# Design review: an antibody Fv against a phosphopantetheine attachment site

The binder covered an exposed loop and neighbouring helices on its target, a phosphopantetheine attachment site domain from Alphaproteobacteria.

Target: MPAHDLTPRRCWDALLEAVTEILDDLGEEPGDMTRQTQINADLGLSSVEAIHLAITLENRLHIALRFEDLAVRDGDYVDDLALGEIHDFVLKSADIAVEAE

Starting design: VH: EVQLVESGGGLVQPGGSLRLSCAASGYTFSNYFINWVRQAPGKGLEWVGWISPRNGRTTYAADFKRRFTFSLDTSKSTAYLQMNSLRAEDTAVYYCAKASGRPYSSGSGISVWGQGTLVTVSS VL: DIQLTQSPSSLSASVGDRVTITCSASQDIIEDLNWYQQKPGKAPKVLIYFADDLYSGVPSRFSGSGSGTDFTLTISSLQPEDFATYYCQQTYDAPWTFGQGTKVEIK

Predicted starting complex, target first:
Amino acid sequence: MPAHDLTPRRCWDALLEAVTEILDDLGEEPGDMTRQTQINADLGLSSVEAIHLAITLENRLHIALRFEDLAVRDGDYVDDLALGEIHDFVLKSADIAVEAE
Amino acid sequence: EVQLVESGGGLVQPGGSLRLSCAASGYTFSNYFINWVRQAPGKGLEWVGWISPRNGRTTYAADFKRRFTFSLDTSKSTAYLQMNSLRAEDTAVYYCAKASGRPYSSGSGISVWGQGTLVTVSS
Amino acid sequence: DIQLTQSPSSLSASVGDRVTITCSASQDIIEDLNWYQQKPGKAPKVLIYFADDLYSGVPSRFSGSGSGTDFTLTISSLQPEDFATYYCQQTYDAPWTFGQGTKVEIK
């Protein structure tokens, strides 16, 4: 599927599917997945799984995701990432317009 | 059947305290955030916040951070809302509600609501 | 905080009418907008997630549309049981917020 046909909904669905697959591989049942759900604190994903998630999204969405741009803020690694932050990053990386204007 | 049952509402004087309970059943309690939402008589819905039963992590709307505290008893599948320094404007029906489920939810939100419990703050 | 403004605040309509309710967000919330129905004396219940995804068991006469800042709930043919107050809700950022509500009265 071409990357330039992506919508915010398709990117969100792909994110949830990728997270679900990683949790399934870990033997975990997925729970609540909102924009405020944190991948480490709420879902138990480590930095290894976060890198795996980024790679899975790159492959499924056919986009380039620079994990460093997501995981580093002001020169320091972030403590955790919310699914909404990851979604916003995916949309930005895919050059998807998120404003109605 | 998924059910949430609030209790602990009643009449309390301004400055007083009250603890509400939310007993949950019919689903895996630890997997879904418990939301608290209130509705003053004749008014709209106001989100108070949520707590994760998995790890105890909480988020509060700003107006409630200092006076309201969420807690859990996971052995009883129960969430609590401790309200302190109550004011007349806190008079409302208080709902607890289960967040939407994965894997077939395409969004975030609230899937199941309790019946509500009335808190009246009056002299 | 993200403010949601519903329009109209109330309306009266006849059985069979097409009813449209709008919800405007103070910033872009993508499609993270839900719709709820509340009947007097009852807890709200969910109708639509993510702007247009109809919750299981909700009648197909209900539909949602919109993205960004402007969203619409439509009831294609109003039924007597649709007398209720309708709320939009955003889940884009905490605090989660609701619109002020739209009361639908059946003539």

All structures and binding effects here were computed, so they are plausible estimates rather than measurements. Heavy- and light-chain residues carry H: and L:, target residues have no prefix, and numbering is sequential along each chain.

Initially, the heavy chain met Asp32 and Asp42, while the light chain lay against Arg9, Trp12 and the loop from Thr34 to Gln36. A script made each mutant from the best design so far, the incumbent.

## Mutant 1

Versus the starting design, H:Y32N, H:S106T, L:E31D and L:Y92Q together were predicted to bind better and were kept. H:Asn32 added a hydrogen bond to Asp32, a possible but unisolated cause. L:Gln92 preserved the tyrosine's contacts, the shorter L:Asp31 lost the salt bridge to Arg9, and H:106 still had no lasting contact.

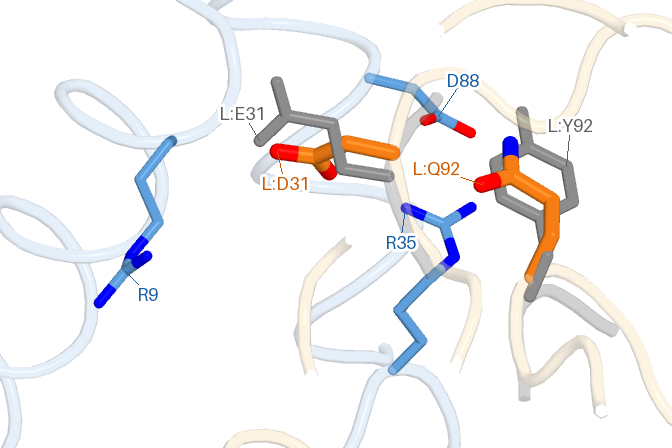
L:Y92Q and L:E31D with Arg9, Arg35 and Asp88, showing old side chains in gray, new ones in orange and target residues in blue. In every panel, a dashed line is a polar contact in that particular model; a bond that most other predictions lack is treated as absent in the text.

## Mutant 2

For L:Q92F, predicted affinity rose, making this mutant the incumbent. Both residues rested against Arg35 and hydrogen-bonded through their backbone to Arg35 and Gln36. With contacts unchanged, the gain may reflect how well a flat aromatic ring fits against arginine.

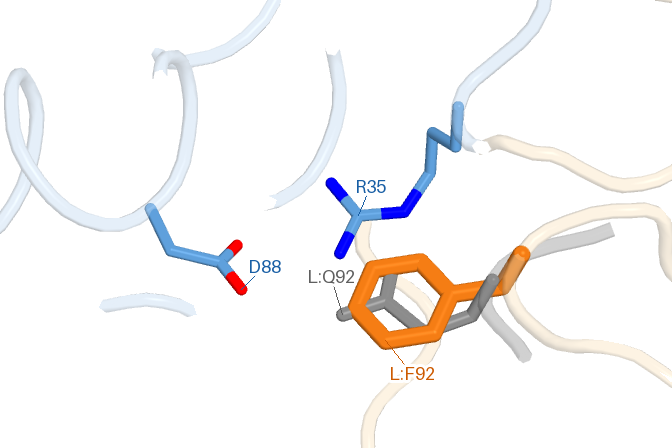
L:Q92F with Arg35 and Asp88.

## Mutant 3

Modelled binding strength with H:F33Y, L:F50Y and L:T91Y seemed lower than the incumbent's. H:Tyr33 gained a hydrogen bond to Asp42, but L:Tyr50 lost the phenylalanine's contact with Trp12, and L:Trp96 no longer leaned on Gln36. L:Tyr91 only grazed Gln36. The lost packing perhaps outweighed the new bond.

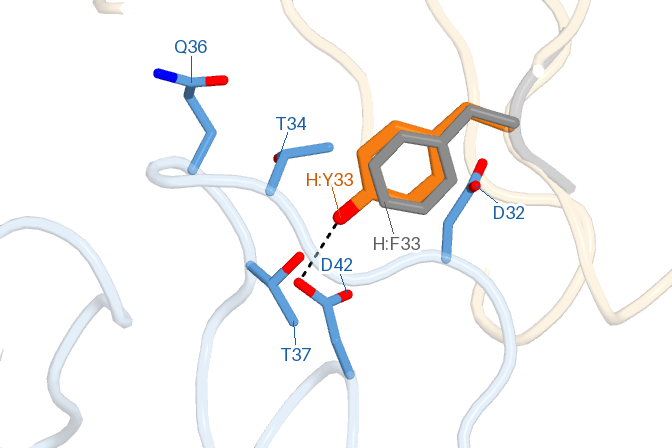
H:F33Y with Asp32, Thr34, Gln36 and Asp42.

## Mutant 4

With L:F92D present, the binder's hold was predicted to loosen greatly. Aspartate kept the existing contacts and even added a salt bridge to Arg35. Presumably that pairing could not repay the loss of the ring and the cost of stripping water from a carboxylate.

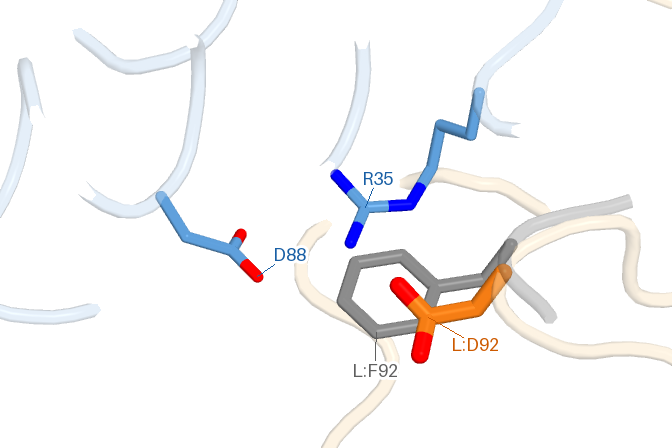
L:F92D with Arg35 and Asp88.

## Mutant 5

Adding L:F92L was expected to weaken binding. Leucine made the same contacts with Arg35 and Gln36, suggesting that hydrophobicity alone did not replace phenylalanine's broad, flat face.

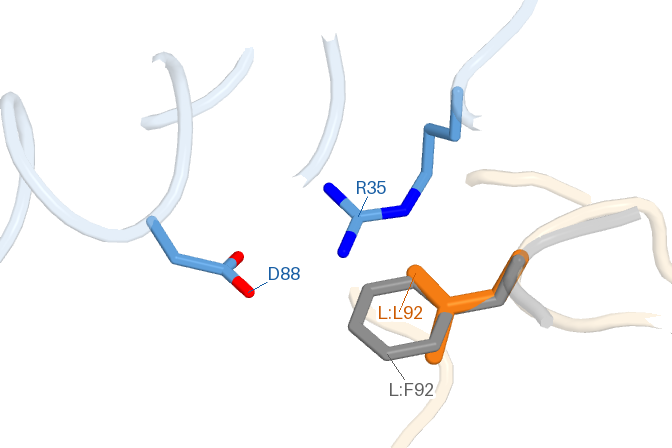
L:F92L with Arg35 and Asp88.

## Mutant 6

With H:G107D in place, the target was predicted to be engaged about as well as by the incumbent, which stayed. Glycine had only brushed Met33 and aspartate found no steady partner, so apparently little was at stake.

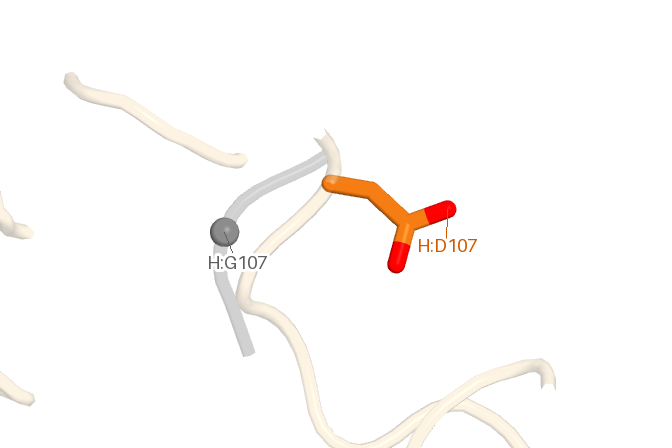
H:G107D, with no target residue near enough to draw.

## Mutant 7

Versus the incumbent, H:N31A, L:D31T and L:F92V together were predicted to bind far worse. H:Ala31 retained the backbone bond to Asp32, and L:Thr31 traded a faint contact with Arg9 for one with Pro8. L:Val92 kept its backbone bonds but no longer lay against Arg35, making its short side chain the likeliest cause.

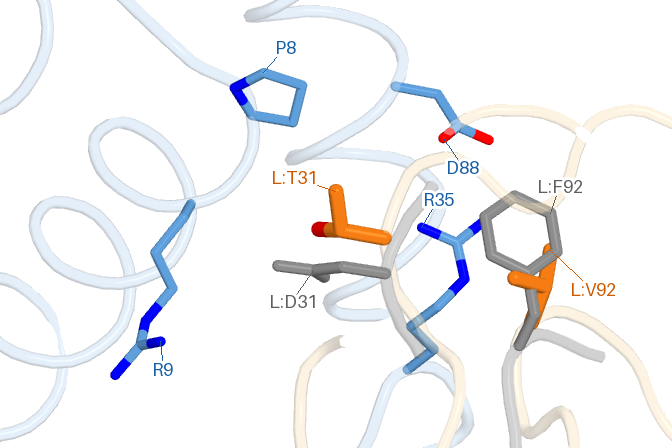
L:F92V and L:D31T with Pro8, Arg9 and Arg35.

## Mutant 8

For H:R54Q, computed affinity fell. Glutamine hydrogen-bonded to the backbone of Glu29 and Gly31, which arginine had only skimmed. However, H:Asn55 lost its bond to Ala41, and H:Arg57 let go of Gln36 and Gln38. Despite some new packing nearby, the edit may have pulled CDR-H2 out of a better position.

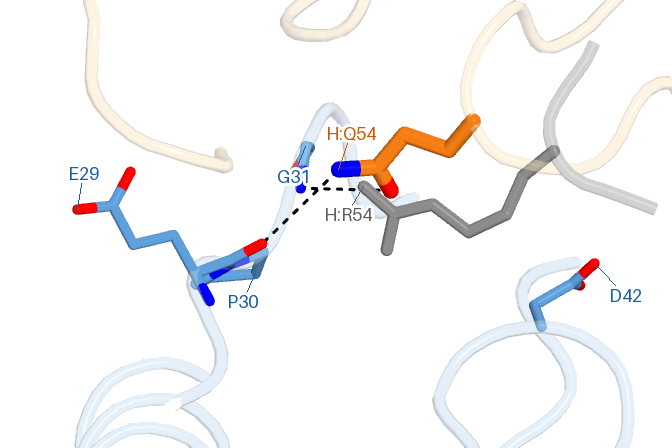
H:R54Q with Glu29, Pro30, Gly31 and Asp42.

## Mutant 9

Predicted binding strength with H:R57S, L:D52G, L:D53Y and L:A94L was far below the incumbent's. The mutant could not be placed reliably, leaving its contacts unknown. Previously, H:Arg57 had formed a salt bridge with Asp42, as had L:Asp52 and L:Asp53 with Arg9, while L:Ala94 was peripheral. Removing complementary charges from both chains plausibly explained the drop.

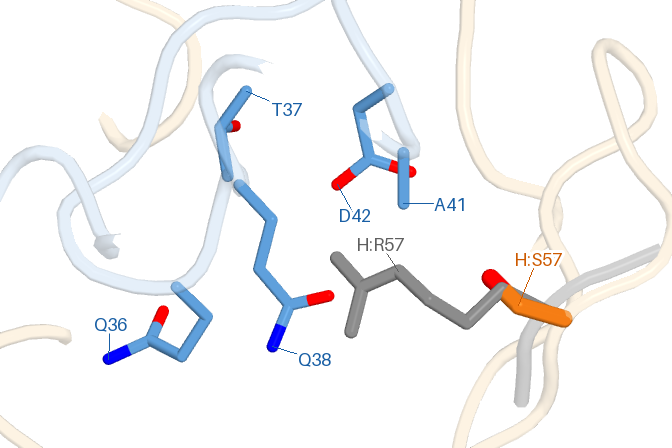
H:R57S laid onto the incumbent's pose, with Gln36, Gln38 and Asp42.

## Mutant 10

With H:S108L present, the modelled hold loosened. Leucine settled against Thr34, which serine had scarcely reached, while H:Phe33 gained packing with Asp32 and H:Arg54 paired with Glu28. Yet L:Trp96 lost its packing with Gln36, hinting that the added bulk disturbed the neighbouring fit.

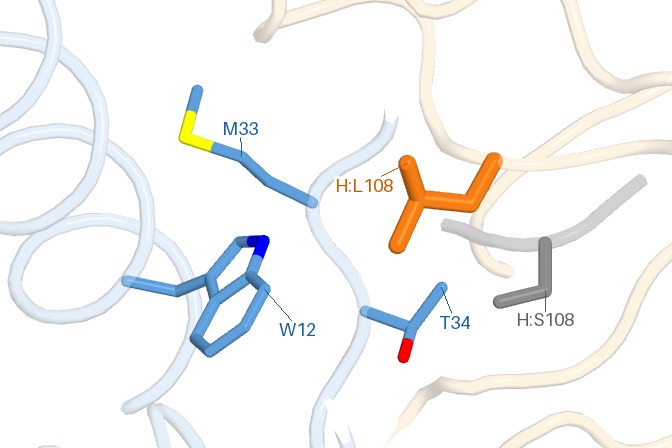
H:S108L with Trp12, Met33 and Thr34.

## Mutant 11

Adding H:N32L, H:R57E, H:S105R and L:D28G was expected to make binding much weaker. No trustworthy complex emerged. Leucine could not reproduce the side-chain bond of H:Asn32 to Asp32, and H:Glu57 would probably repel Asp42. The other edits altered residues that had met Leu16, Val98 and Glu99, so no single cause could be assigned.

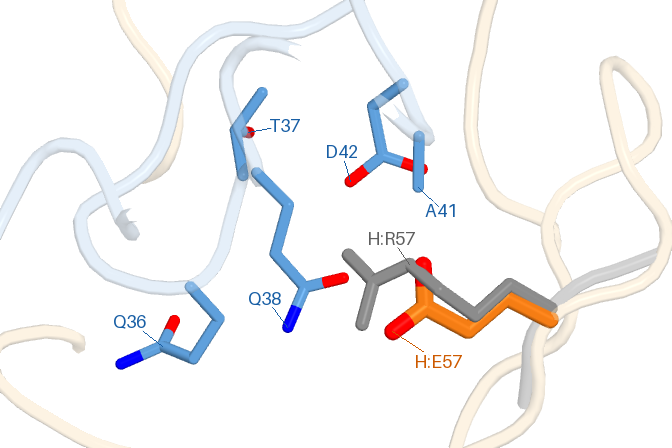
H:R57E laid onto the incumbent's pose, with Gln36, Gln38 and Asp42.

## Mutant 12

With H:W50D, H:R57F, H:Y104F and L:D53E in place, predicted engagement was far poorer. The pose was again uncertain. H:Phe57 could not supply arginine's salt bridge to Asp42 or its hydrogen bond to Gln36, a likely liability. The effects of replacing H:Trp50 near Gln36, H:Tyr104 against Leu16 and Met33, and L:Asp53 opposite Arg9 could not be separated.

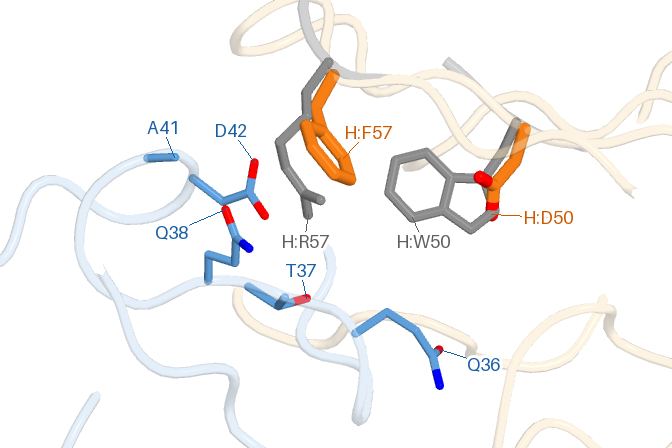
H:R57F and H:W50D laid onto the incumbent's pose, with Gln36, Gln38 and Asp42.

## Mutant 13

Versus the incumbent, H:N32H, L:D52Q and L:F92L together were predicted to bind far worse, with no dependable placement. L:F92L had already been unfavourable alone. Neutralising L:Asp52, a partner of Arg9, and changing the side chain bonded to Asp32 may have deepened the loss.

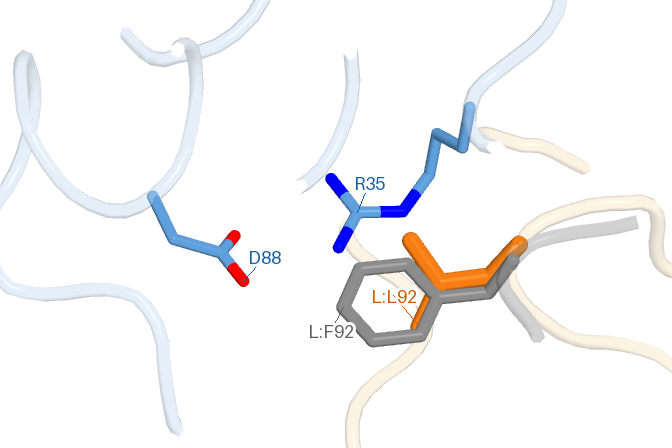
L:F92L with Arg35 and Asp88.

## Mutant 14

For L:I30F, L:D31E and L:D32K together, predicted affinity fell. L:Phe30 extended the contact with Pro8 and Val98 to His87 and Leu91, and L:Glu31 formed a salt bridge with Arg9. But L:Lys32 pressed a positive side chain against Arg35, and L:Trp96 lost its packing with Gln36. Either could have offset the added contacts.

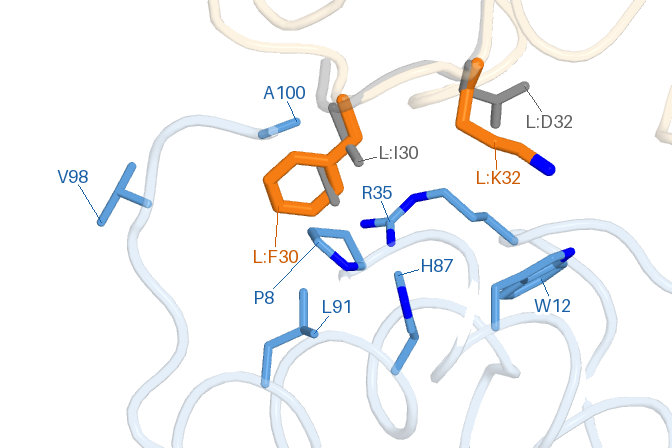
L:I30F and L:D32K with Pro8, Arg35, His87, Leu91 and Val98.

## Mutant 15

Modelled binding strength with H:S108P, L:D32N and L:D53E seemed higher, and this mutant became the incumbent. Contacts at the edited positions did not explain why: H:Pro108 and L:Asn32 stayed at the fringes of Thr34 and Arg35, and L:Glu53 maintained the salt bridge to Arg9. The unedited L:Asp31 now also paired with Arg9, and proline may have stiffened CDR-H3.

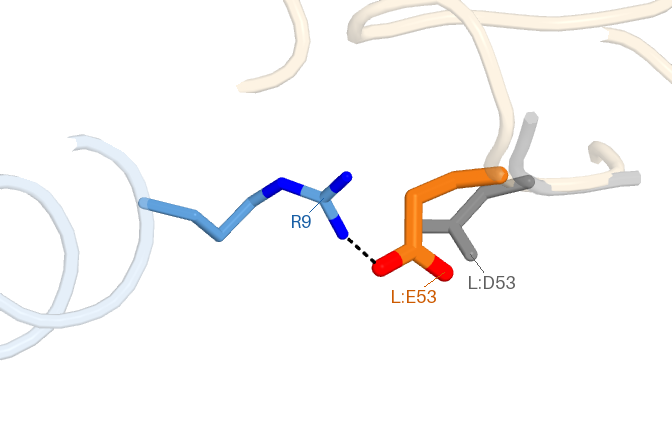
L:D53E with Arg9.

## Mutant 16

With L:I30V, L:D31E, L:E53H and L:D93N present, the hold was predicted to loosen sharply. L:Val30 still met Pro8, and L:Asn93 remained marginal. Neither L:Glu31 nor L:His53 kept its predecessor's salt bridge to Arg9, although histidine lay against it, so weaker charge pairing was a likely contributor.

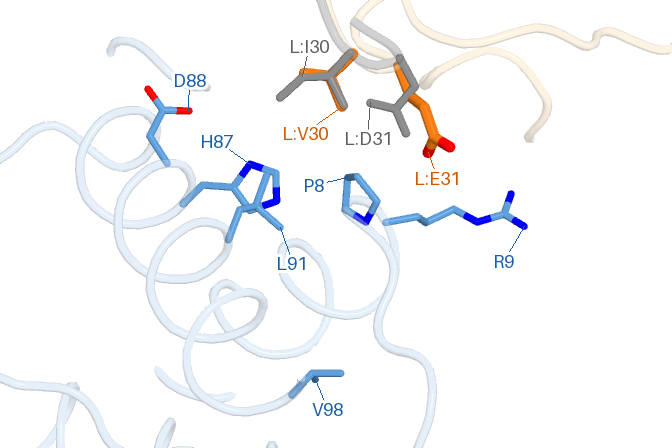
L:I30V and L:D31E with Pro8, Arg9 and Val98.

## Mutant 17

Adding H:R54S, L:D28N, L:I30T and L:D52I was expected to weaken binding greatly. H:Ser54 lost the hydrogen bond to the Asp42 backbone, and L:Ile52 gave up the salt bridge to Arg9. L:Thr30 shifted from Pro8 to Val98 and L:Asn28 settled against Val98 and Glu99, apparently without compensating.

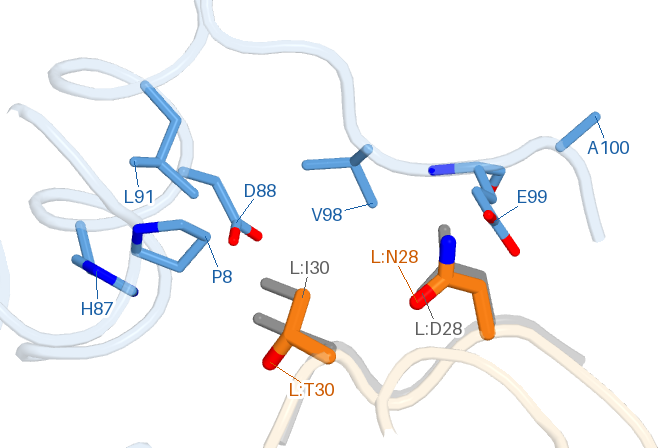
L:I30T and L:D28N with Pro8, Val98 and Glu99.

## What the target wants from a binder

Mutant 15 was the best overall, with a confidently modelled interface and far better predicted binding than the start. Its net edits were H:Y32N, H:S106T, H:S108P, L:E31D, L:D32N, L:D53E and L:Y92F.

Final design: VH: EVQLVESGGGLVQPGGSLRLSCAASGYTFSNNFINWVRQAPGKGLEWVGWISPRNGRTTYAADFKRRFTFSLDTSKSTAYLQMNSLRAEDTAVYYCAKASGRPYSTGPGISVWGQGTLVTVSS VL: DIQLTQSPSSLSASVGDRVTITCSASQDIIDNLNWYQQKPGKAPKVLIYFADELYSGVPSRFSGSGSGTDFTLTISSLQPEDFATYYCQQTFDAPWTFGQGTKVEIK

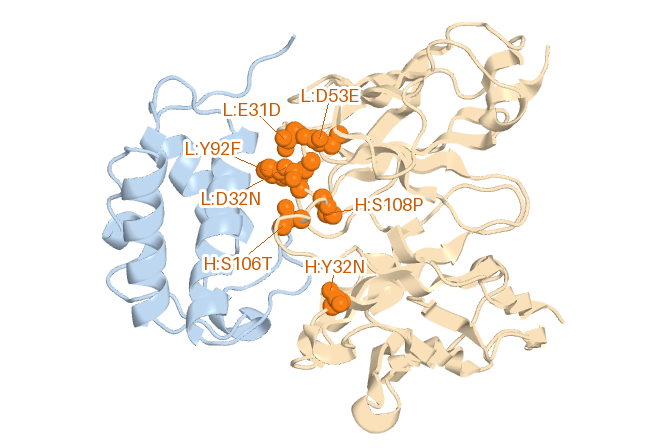
The final complex, with the target in pale blue, the binder in pale orange and side chains that differ from the start as orange spheres.

The predictions most directly favoured phenylalanine at L:92 against Arg35. It beat glutamine, leucine and aspartate in single edits, although the original tyrosine was never compared alone. Nearby, they favoured keeping the aromatic L:Trp96 against Gln36, since losing that packing repeatedly accompanied weaker predicted binding.

They also favoured complementary charge on both flanks: acids at L:31, L:52 and L:53 around Arg9, and H:Arg54 and H:Arg57, with the polar H:Asn55, around Asp42. Of these, only H:Arg54 was changed alone, and H:Asn55 was never varied. The preferred interface also included a hydrogen-bonding amide at H:32 for Asp32, and the hydrophobic L:Ile30 and L:Phe50 against Pro8 and Trp12.

The predictions argued against leucine at H:108 and, less certainly because those edits came in groups, against replacing H:Arg57, removing acids near Arg9 or placing lysine beside Arg35. They favoured preserving the existing fit over adding contacts that disturbed it.